The target is a transthyretin-like family-containing protein from Caenorhabditis angaria.

Target sequence: MIFPIFSIFLLISLTSSTEIYIQGSMKCNLNSEFRAKIDLIEEDATYLSSDLIKSKFLGTKSSGVSHNFSIKGTFDGGDGVLDNEYEPVLIIHHNCMDNPDGFGNVYRRFKTVPIWTPSANFTGLSFKLDNRLDENLPQ

Starting minibinder: QLIKEVSEEAVEFLKDHAQSVAARKGVKDVDSPRFLEIIERAVREFAEQNGAVTMVQLAARAAEVANEYAEEYKKENQ

Folding the sequences together gives this model.
């Protein structure tokens, strides 16, 4: 009678997810102000798919000074994971451009995180936005 | 990052961008429902028509529409 219940608990305990926390700063040396939006993405390098985990609109910021930011999300492997690892990506969308009608982005891929990891932190990051338009390529 | 369906957060960011563009050109009613509806419709239609787009492409479209609005605004207020 006890063995079926024990088996059910074991199956439930195999489910996992990972909390990813990213903290850093950004700076624009152009114009008097800029705007930014941060996206935390889970990418799969074997497929052209990605999952938006969290988005944060930072609004208008003064140029010439550094601005701290943080973003946190839960990764649970929505699509298949070939190597049992999450591939976290941060994208900063911004208008820190010579012409502020234009838009750029900063693309940052982080070290992969095993899916059994309870949490991982990526801190101390520093981004210079000035005219940055990175390629959004997997891997 | 390719975008097939524009999220509400992205729309808010694109509206904010379009408001800034139009205001720099002298448009006074950038907070109006009419202006904001025009921007939202344009970016959603652009994404739908092109299948998958980048945020940079959406922002360029928003700025284009804001500039067109500004030109019509000048004509109507001359």
């Amino acid at each position: 009678m006890i063995f079926p219940i024990f088996s059910i608990f074991l199956l439930i305990s195999l489910t996992s997810s990972t909390e990813i926390y990213i903290q850093g700063s950004m700076k624009c040396n152009l114009n008097s102000e800029f705007r930014a939006k941060i996206d935390l993405i889970e990418e799969d390098a074997t497929y052209l798919s990605s999952d938006l985990i969290k988005s944060k609109f930072l609004g208008t910021k003064s140029s010439g000074v550094s601005h701290n930011f943080s973003i946190k999300g839960t990764f649970d492997g929505g699509d298949g994971v070939l190597d049992n690892e999450y591939e976290p990506v941060l994208i900063i969308h911004h208008n820190c451009m010579d012409n502020p009608d234009g838009f750029g982005n900063v693309y940052r891929r982080f070290k992969t995180v095993p899916i059994w990891t309870p949490s991982a932190n990526f801190t101390g990051l520093s981004f210079k936005l000035d005219n940055r338009l990175d390629e959004n390529l997997p891997q | 990052q390719l975008i097939k369906e524009v999220s509400e957060e992205a729309v808010e960011f694109l509206k904010d961008h379009a408001q800034s563009v139009a205001a720099r050109k002298g448009v006074k009613d950038v907070d109006s429902p009419r202006f904001l509806e025009i921007i939202e419709r344009a970016v959603r239609e652009f994404a739908e028509q092109n299948g998958a787009v980048t945020m940079v492409q959406l922002a360029a479209r928003a700025a284009e529409v804001a500039n067109e609005y500004a030109e019509e605004y000048k004509k109507e207020n001359q």

All structures and effects described here are computed predictions, not experimental measurements.

## Variant 1

Q: What do H17F and K25L do in the binder's first helix?

A: The variant ranks far better and becomes the baseline. His17 hydrogen-bonded to the backbone of target Asp101 and touched Phe103, while Phe17 lies against Asn95, Gly102 and Phe103. Lys25 only grazed target Asp101, whereas Leu25 rests on Pro100. Binder Ser20 gains a hydrogen bond to Asn95, and Arg24 loses its salt bridge to Asp101. Nonpolar side chains plausibly suit the target's proline and aromatic ring, though this pair cannot tell us which mutation matters.

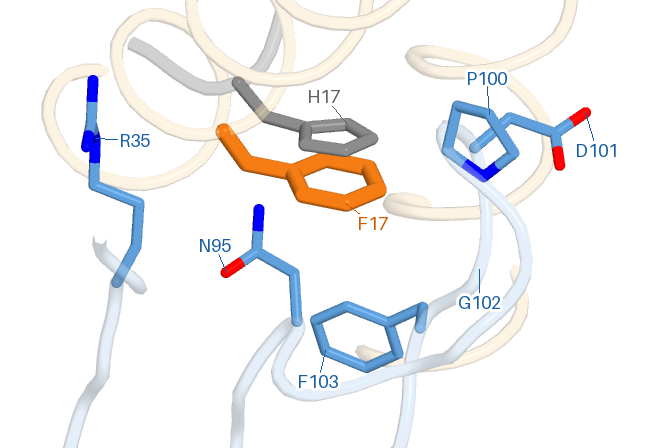
H17F among target Asn95, Asp101, Gly102 and Phe103, with the old side chain gray, the new one orange and target residues blue. Only one of the repeated predictions is pictured each time, with dashes for its possible hydrogen bonds; a bond that most other predictions lack is treated as absent in the text.

## Variant 2

Q: How do two conservative mutations, R24K and V56I, fare?

A: They come out far behind in the prediction, with no reliable binding arrangement. Binder Arg24 hydrogen-bonded to target Asn31, Asn95 and the Glu33 backbone, while Val56, in helix 3, touched Phe103. Lysine may be unable to sustain that network, or isoleucine may crowd the ring.

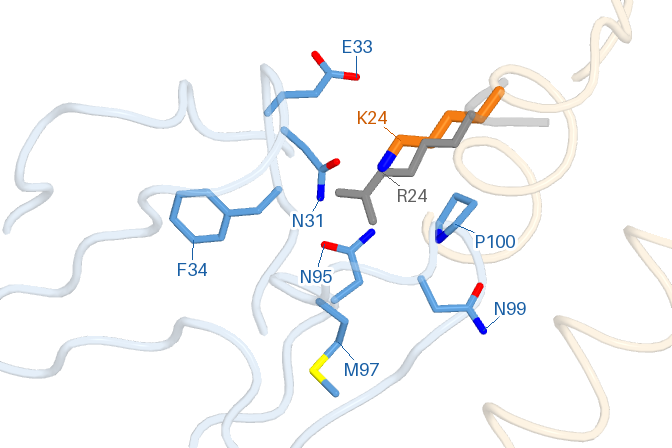
R24K near target Asn31, Glu33, Asn95 and Pro100.

## Variant 3

Q: What happens when A10D puts an acid in helix 1?

A: This variant ranks better and is the new baseline. Binder Ala10 hardly reached target Lys37, but Asp10 forms a salt bridge with it. The charge pairing probably outweighs the lost contact between binder Glu12 and target Phe57.

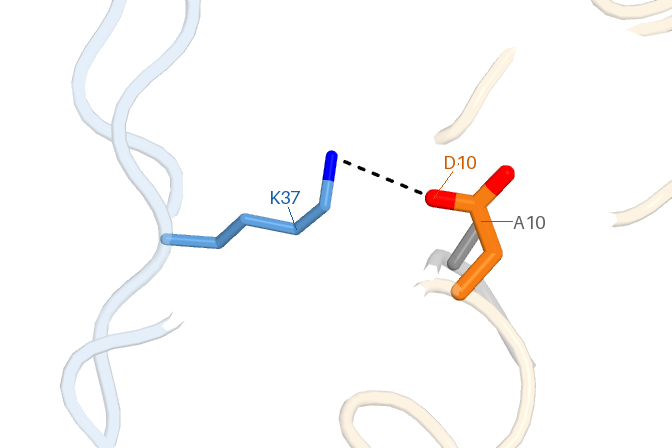
A10D beside target Lys37.

## Variant 4

Q: What about E64Q and V65A in helix 3?

A: The result is expected to be a far weaker binder. Neither position touches the target consistently, before or after, and binder Phe17 even gains a contact with target Gly102. The contacts do not explain the drop.

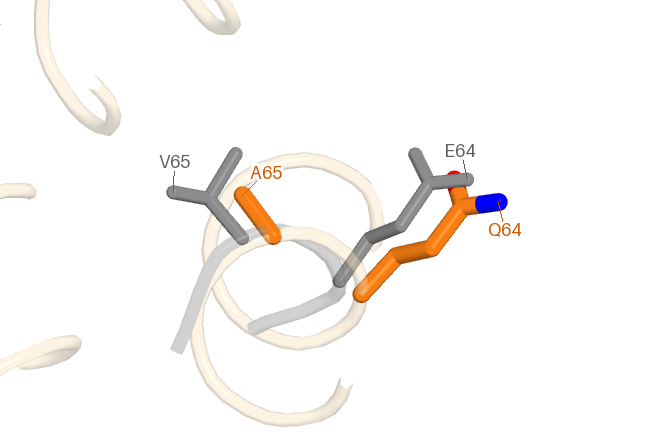
E64Q and V65A, with no target residue close enough to draw.

## Variant 5

Q: Where do F13Y, S20N and A63L take the design?

A: It ranks far worse, and its placement becomes uncertain. Binder Phe13 sat among target Arg35, Ala36, Lys37, Phe57, His93 and Phe103. Ser20 hydrogen-bonded to Glu33 and Asn95, and Ala63 brushed Asp101. All three replacements are larger, so crowding is possible, but none can be singled out.

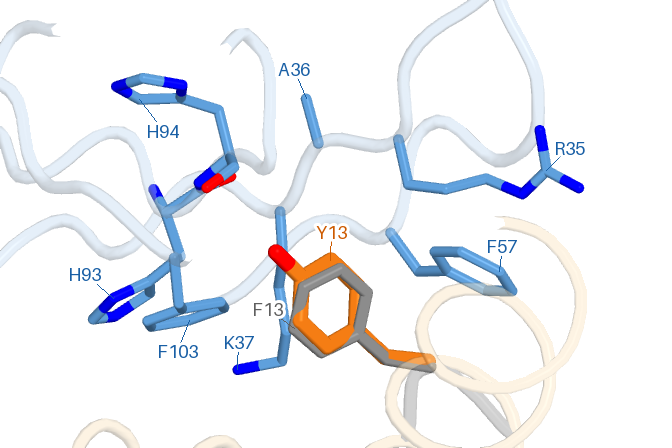
F13Y laid onto the earlier design's pose, near target Lys37, Phe57, His93 and Phe103.

## Variant 6

Q: What follows from adding rings with E12H, F17W and L25F?

A: The variant falls far behind in the prediction and cannot be placed with confidence. Binder Glu12 only skimmed target Phe57, but Phe17 met Asn95 and Phe103, and Leu25 met Pro100. Bulkier rings may not fit at those last two positions.

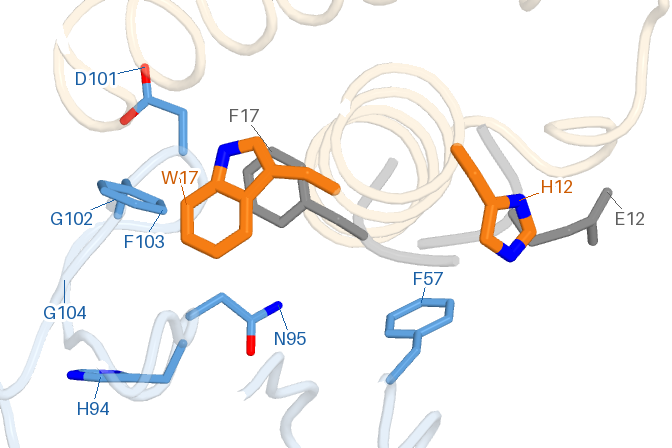
F17W and E12H, with target Phe57, Asn95, Gly102 and Phe103.

## Variant 7

Q: What does V65A do alone?

A: It ranks far worse, so it could account for variant 4. Neither side chain has a lasting target contact. Elsewhere, binder Gln1 leaves target Ile41 and Phe17 gains Gly102. These small shifts offer little explanation; perhaps valine supports the binder's own helical packing.

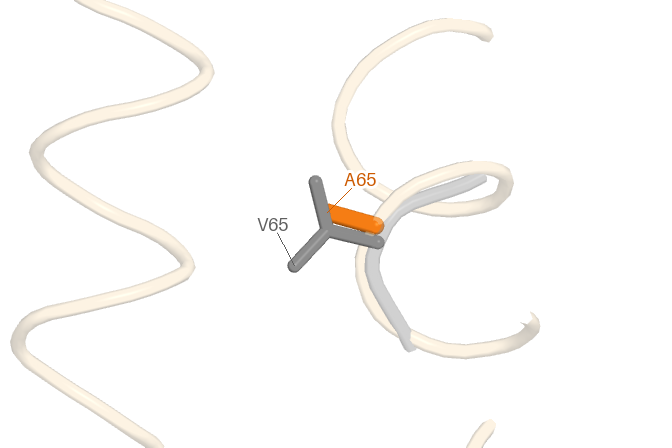
V65A, with no target residue within drawing range.

## Variant 8

Q: Suppose L25K restores the original lysine?

A: We get what is expected to be a far weaker binder. Position 25 trades its contact with target Pro100 for a salt bridge to Asp101. Binder Ser20 switches its hydrogen bond from Asn95 to Arg35, Phe13 loses Arg35, and Arg24 loses the Glu33 backbone. In this setting, the new charge pair apparently does not repay those losses.

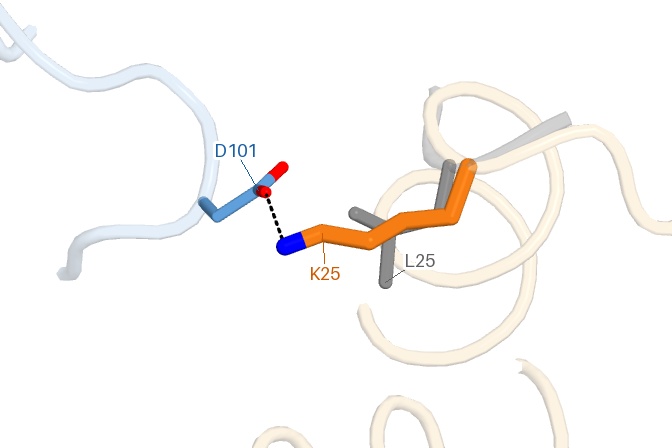
L25K beside target Asp101, with the old binder laid onto the new pose.

## Variant 9

Q: And if F17H restores the histidine?

A: This ranks far worse, with no dependable model of the complex. Binder Phe17 lay against target Asn95 and Phe103, and the smaller, more polar histidine probably covers that surface less well. Both mutations from variant 1 therefore matter to this baseline.

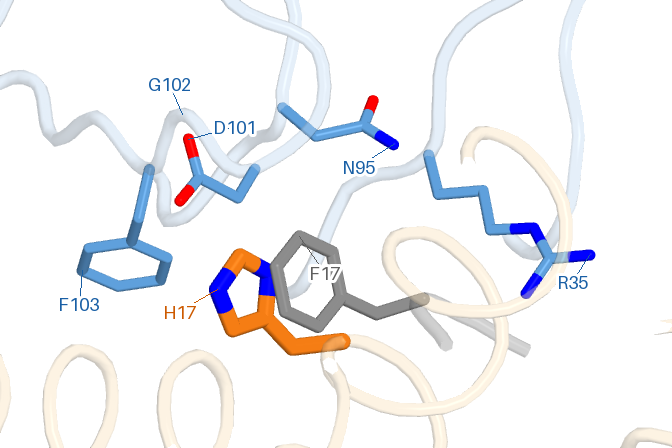
F17H near target Asn95, Gly102 and Phe103.

## Variant 10

Q: What does E64Q do by itself?

A: It ranks about the same, and the baseline stays. Neither glutamate nor glutamine holds a contact with the target, which points again to V65A as the cause of the drop in variant 4.

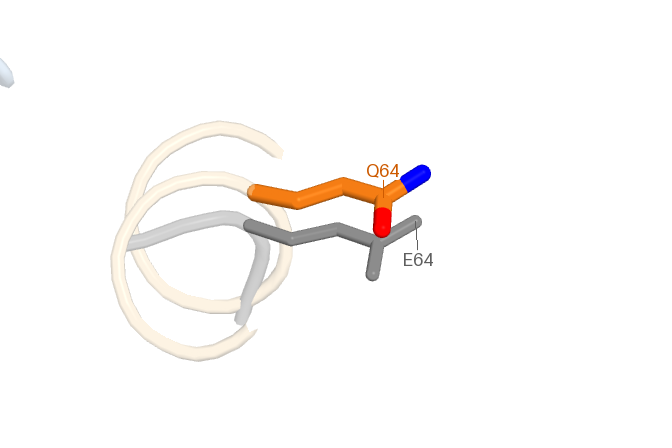
E64Q, with no target residue near enough to show.

## Variant 11

Q: How does the binder respond to F17Y with R24Q?

A: It comes out far behind in the prediction, and its position on the target is unresolved. Tyrosine adds a hydroxyl where binder Phe17 met target Asn95 and Phe103. Glutamine removes the charge behind Arg24's salt bridge to Glu33 and shortens its reach toward Asn31 and Asn95. Either could be responsible.

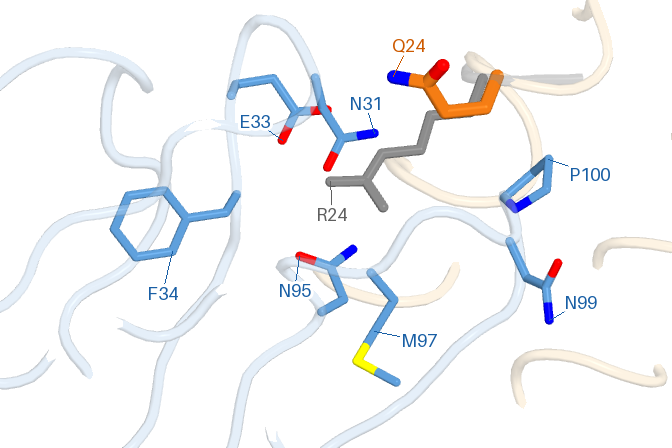
R24Q laid onto the earlier design's pose, near target Asn31, Glu33, Asn95 and Pro100.

## Variant 12

Q: What comes of combining D10L, L25K and E64Q?

A: The combination ranks better, and all three mutations enter the baseline. Binder Leu10 gives up the salt bridge to target Lys37 and instead lies against both Lys37 and Phe57. The binder shifts on the target, with Lys25 leaving Pro100 and joining Arg24 in salt bridges to Asp101. Binder Gln1 gains a backbone hydrogen bond to target Pro138, while Phe13 loses His93 and Asp16 loses Phe57. Gln64 remains out of steady contact.

Alone, L25K ranked far worse and E64Q was neutral. Leu10 is thus the likely contributor, perhaps by favoring a position that suits Lys25, but it is not tested alone.

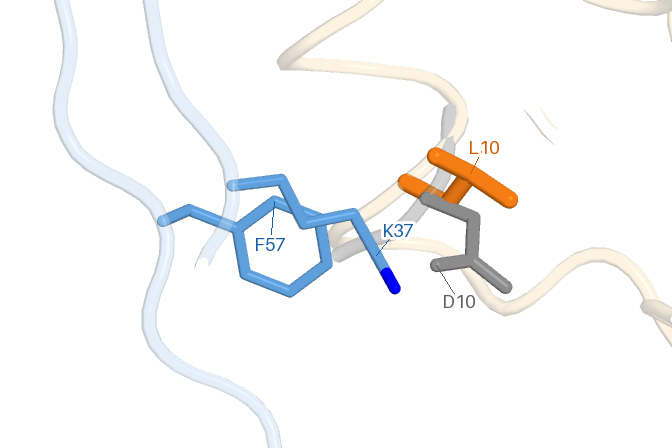
D10L beside target Lys37 and Phe57.

## Variant 13

Q: What is the effect of S20P within helix 1?

A: The prediction is about level, so the baseline holds. Binder Ser20's hydrogen bond to target Arg35 gives way to a packing contact from proline, and binder Asp16 gains a backbone hydrogen bond to Arg35. These may offset the loss, although proline usually strains a helix.

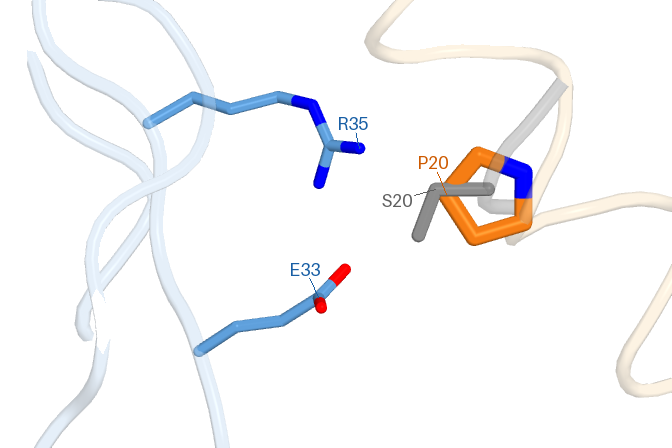
S20P near target Glu33 and Arg35.

## Variant 14

Q: What do L2M and E9D change?

A: The ranking hardly moves, and neither is kept. In the binder's opening loop, Leu2 just reached target Gln139, and Met2 has no persistent contact. In helix 1, Asp9 touches target Phe57 as Glu9 did, so the shorter acid seems sufficient.

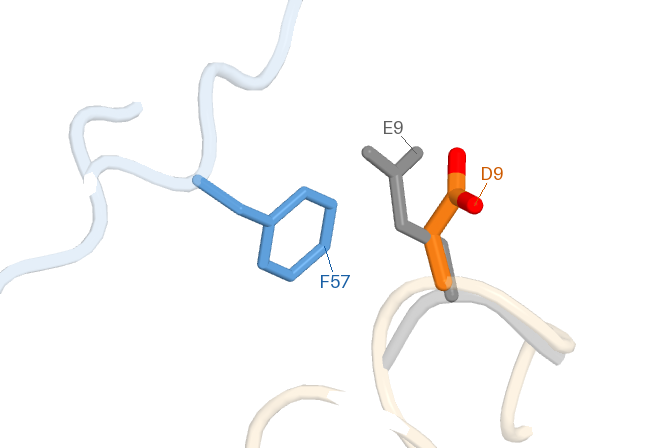
E9D beside target Phe57.

## Variant 15

Q: What does F13Y do on its own?

A: It is expected to make a far weaker binder. Tyr13 keeps target Lys37, Phe57 and Phe103 and hydrogen-bonds to the Ala36 backbone, but loses Phe13's packing against Arg35 and Ala36. A hydroxyl in this enclosed site probably costs more in fit and lost hydration than its bond returns.

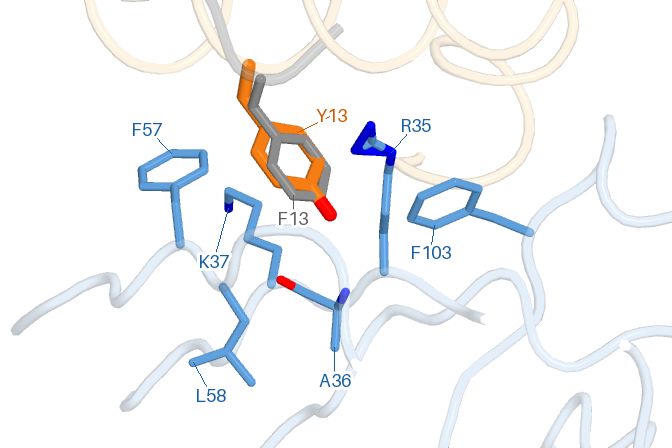
F13Y among target Arg35, Ala36, Lys37, Phe57 and Phe103.

## Variant 16

Q: How does M55W fare in helix 3?

A: It ranks far worse. Binder Met55 touched target Lys37, His93 and Phe103, while Trp55 keeps only the last two. Binder Gln1 also loses its backbone bond to Pro138. A flexible methionine seems to follow this surface better than a broad, rigid ring.

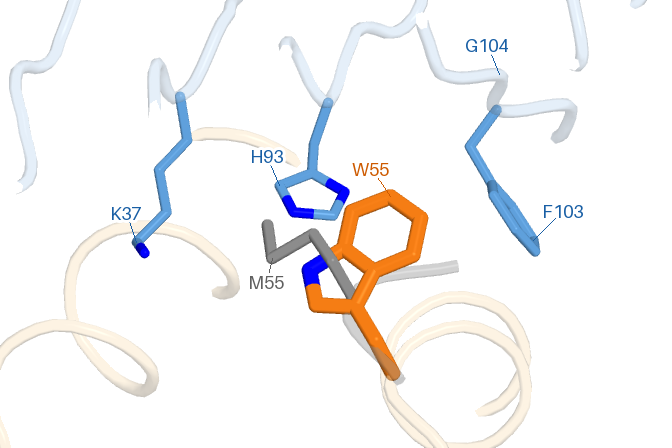
M55W near target Lys37, His93 and Phe103.

## Variant 17

Q: What happens with E9F, R24Y and A59R together?

A: The variant ends far behind in the prediction, without a trustworthy placement. Binder Glu9 touched target Phe57, Arg24 met Pro100 and paired with Asp101, and Ala59 in helix 3 sat against Phe103. Tyrosine cannot keep that salt bridge, and arginine may crowd Phe103, but the effects cannot be separated.

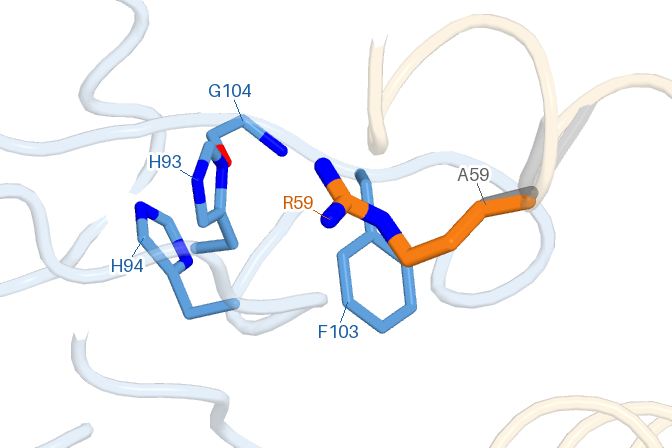
A59R laid onto the earlier design's pose, near target His93 and Phe103.

## What this target wants

The best design is variant 12, which ranks far better than the start and has a confidently predicted interface. Its net mutations are A10L, H17F and E64Q.

Final sequence: QLIKEVSEELVEFLKDFAQSVAARKGVKDVDSPRFLEIIERAVREFAEQNGAVTMVQLAARAAQVANEYAEEYKKENQ

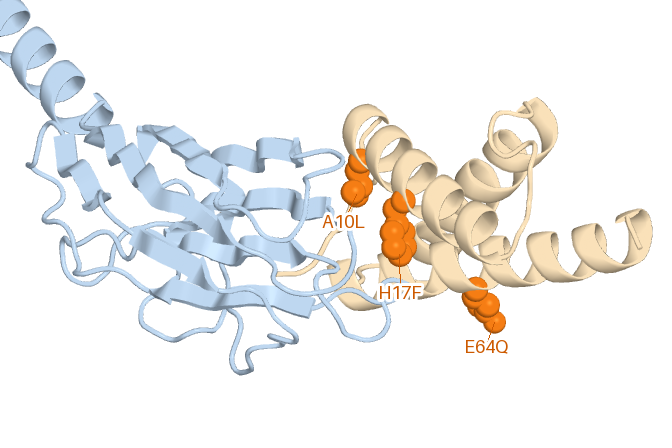
The final complex, with the target pale blue, the binder pale orange and side chains that differ from the start as orange spheres.

The predictions favor a nonpolar center. Binder Phe13 spans target Phe57, Phe103 and the strand from Arg35 to Lys37, while Phe17 covers Asn95, Asp101 and Phe103. Flexible Met55 and the small Val56 and Ala59 also meet Phe103. At binder position 10, aspartate is favored over alanine, and the best design uses leucine to reach both Lys37 and Phe57.

Around this center, the modelled charges are complementary: binder Asp16 pairs with target Arg35, and Arg24 and Lys25 with Asp101. Position 25 depends on context, with leucine favored alongside Asp10 and lysine present in the best design alongside Leu10. Binder positions 2, 9, 20 and 64 tolerate at least one substitution.

The predictions argue against tyrosine at 13, histidine at 17, tryptophan at 55 and alanine at 65, even though that position has no steady target contact. Replacing Arg24, or enlarging Phe17, Val56 or Ala59, also looks risky, although those mutations were tried only in combinations.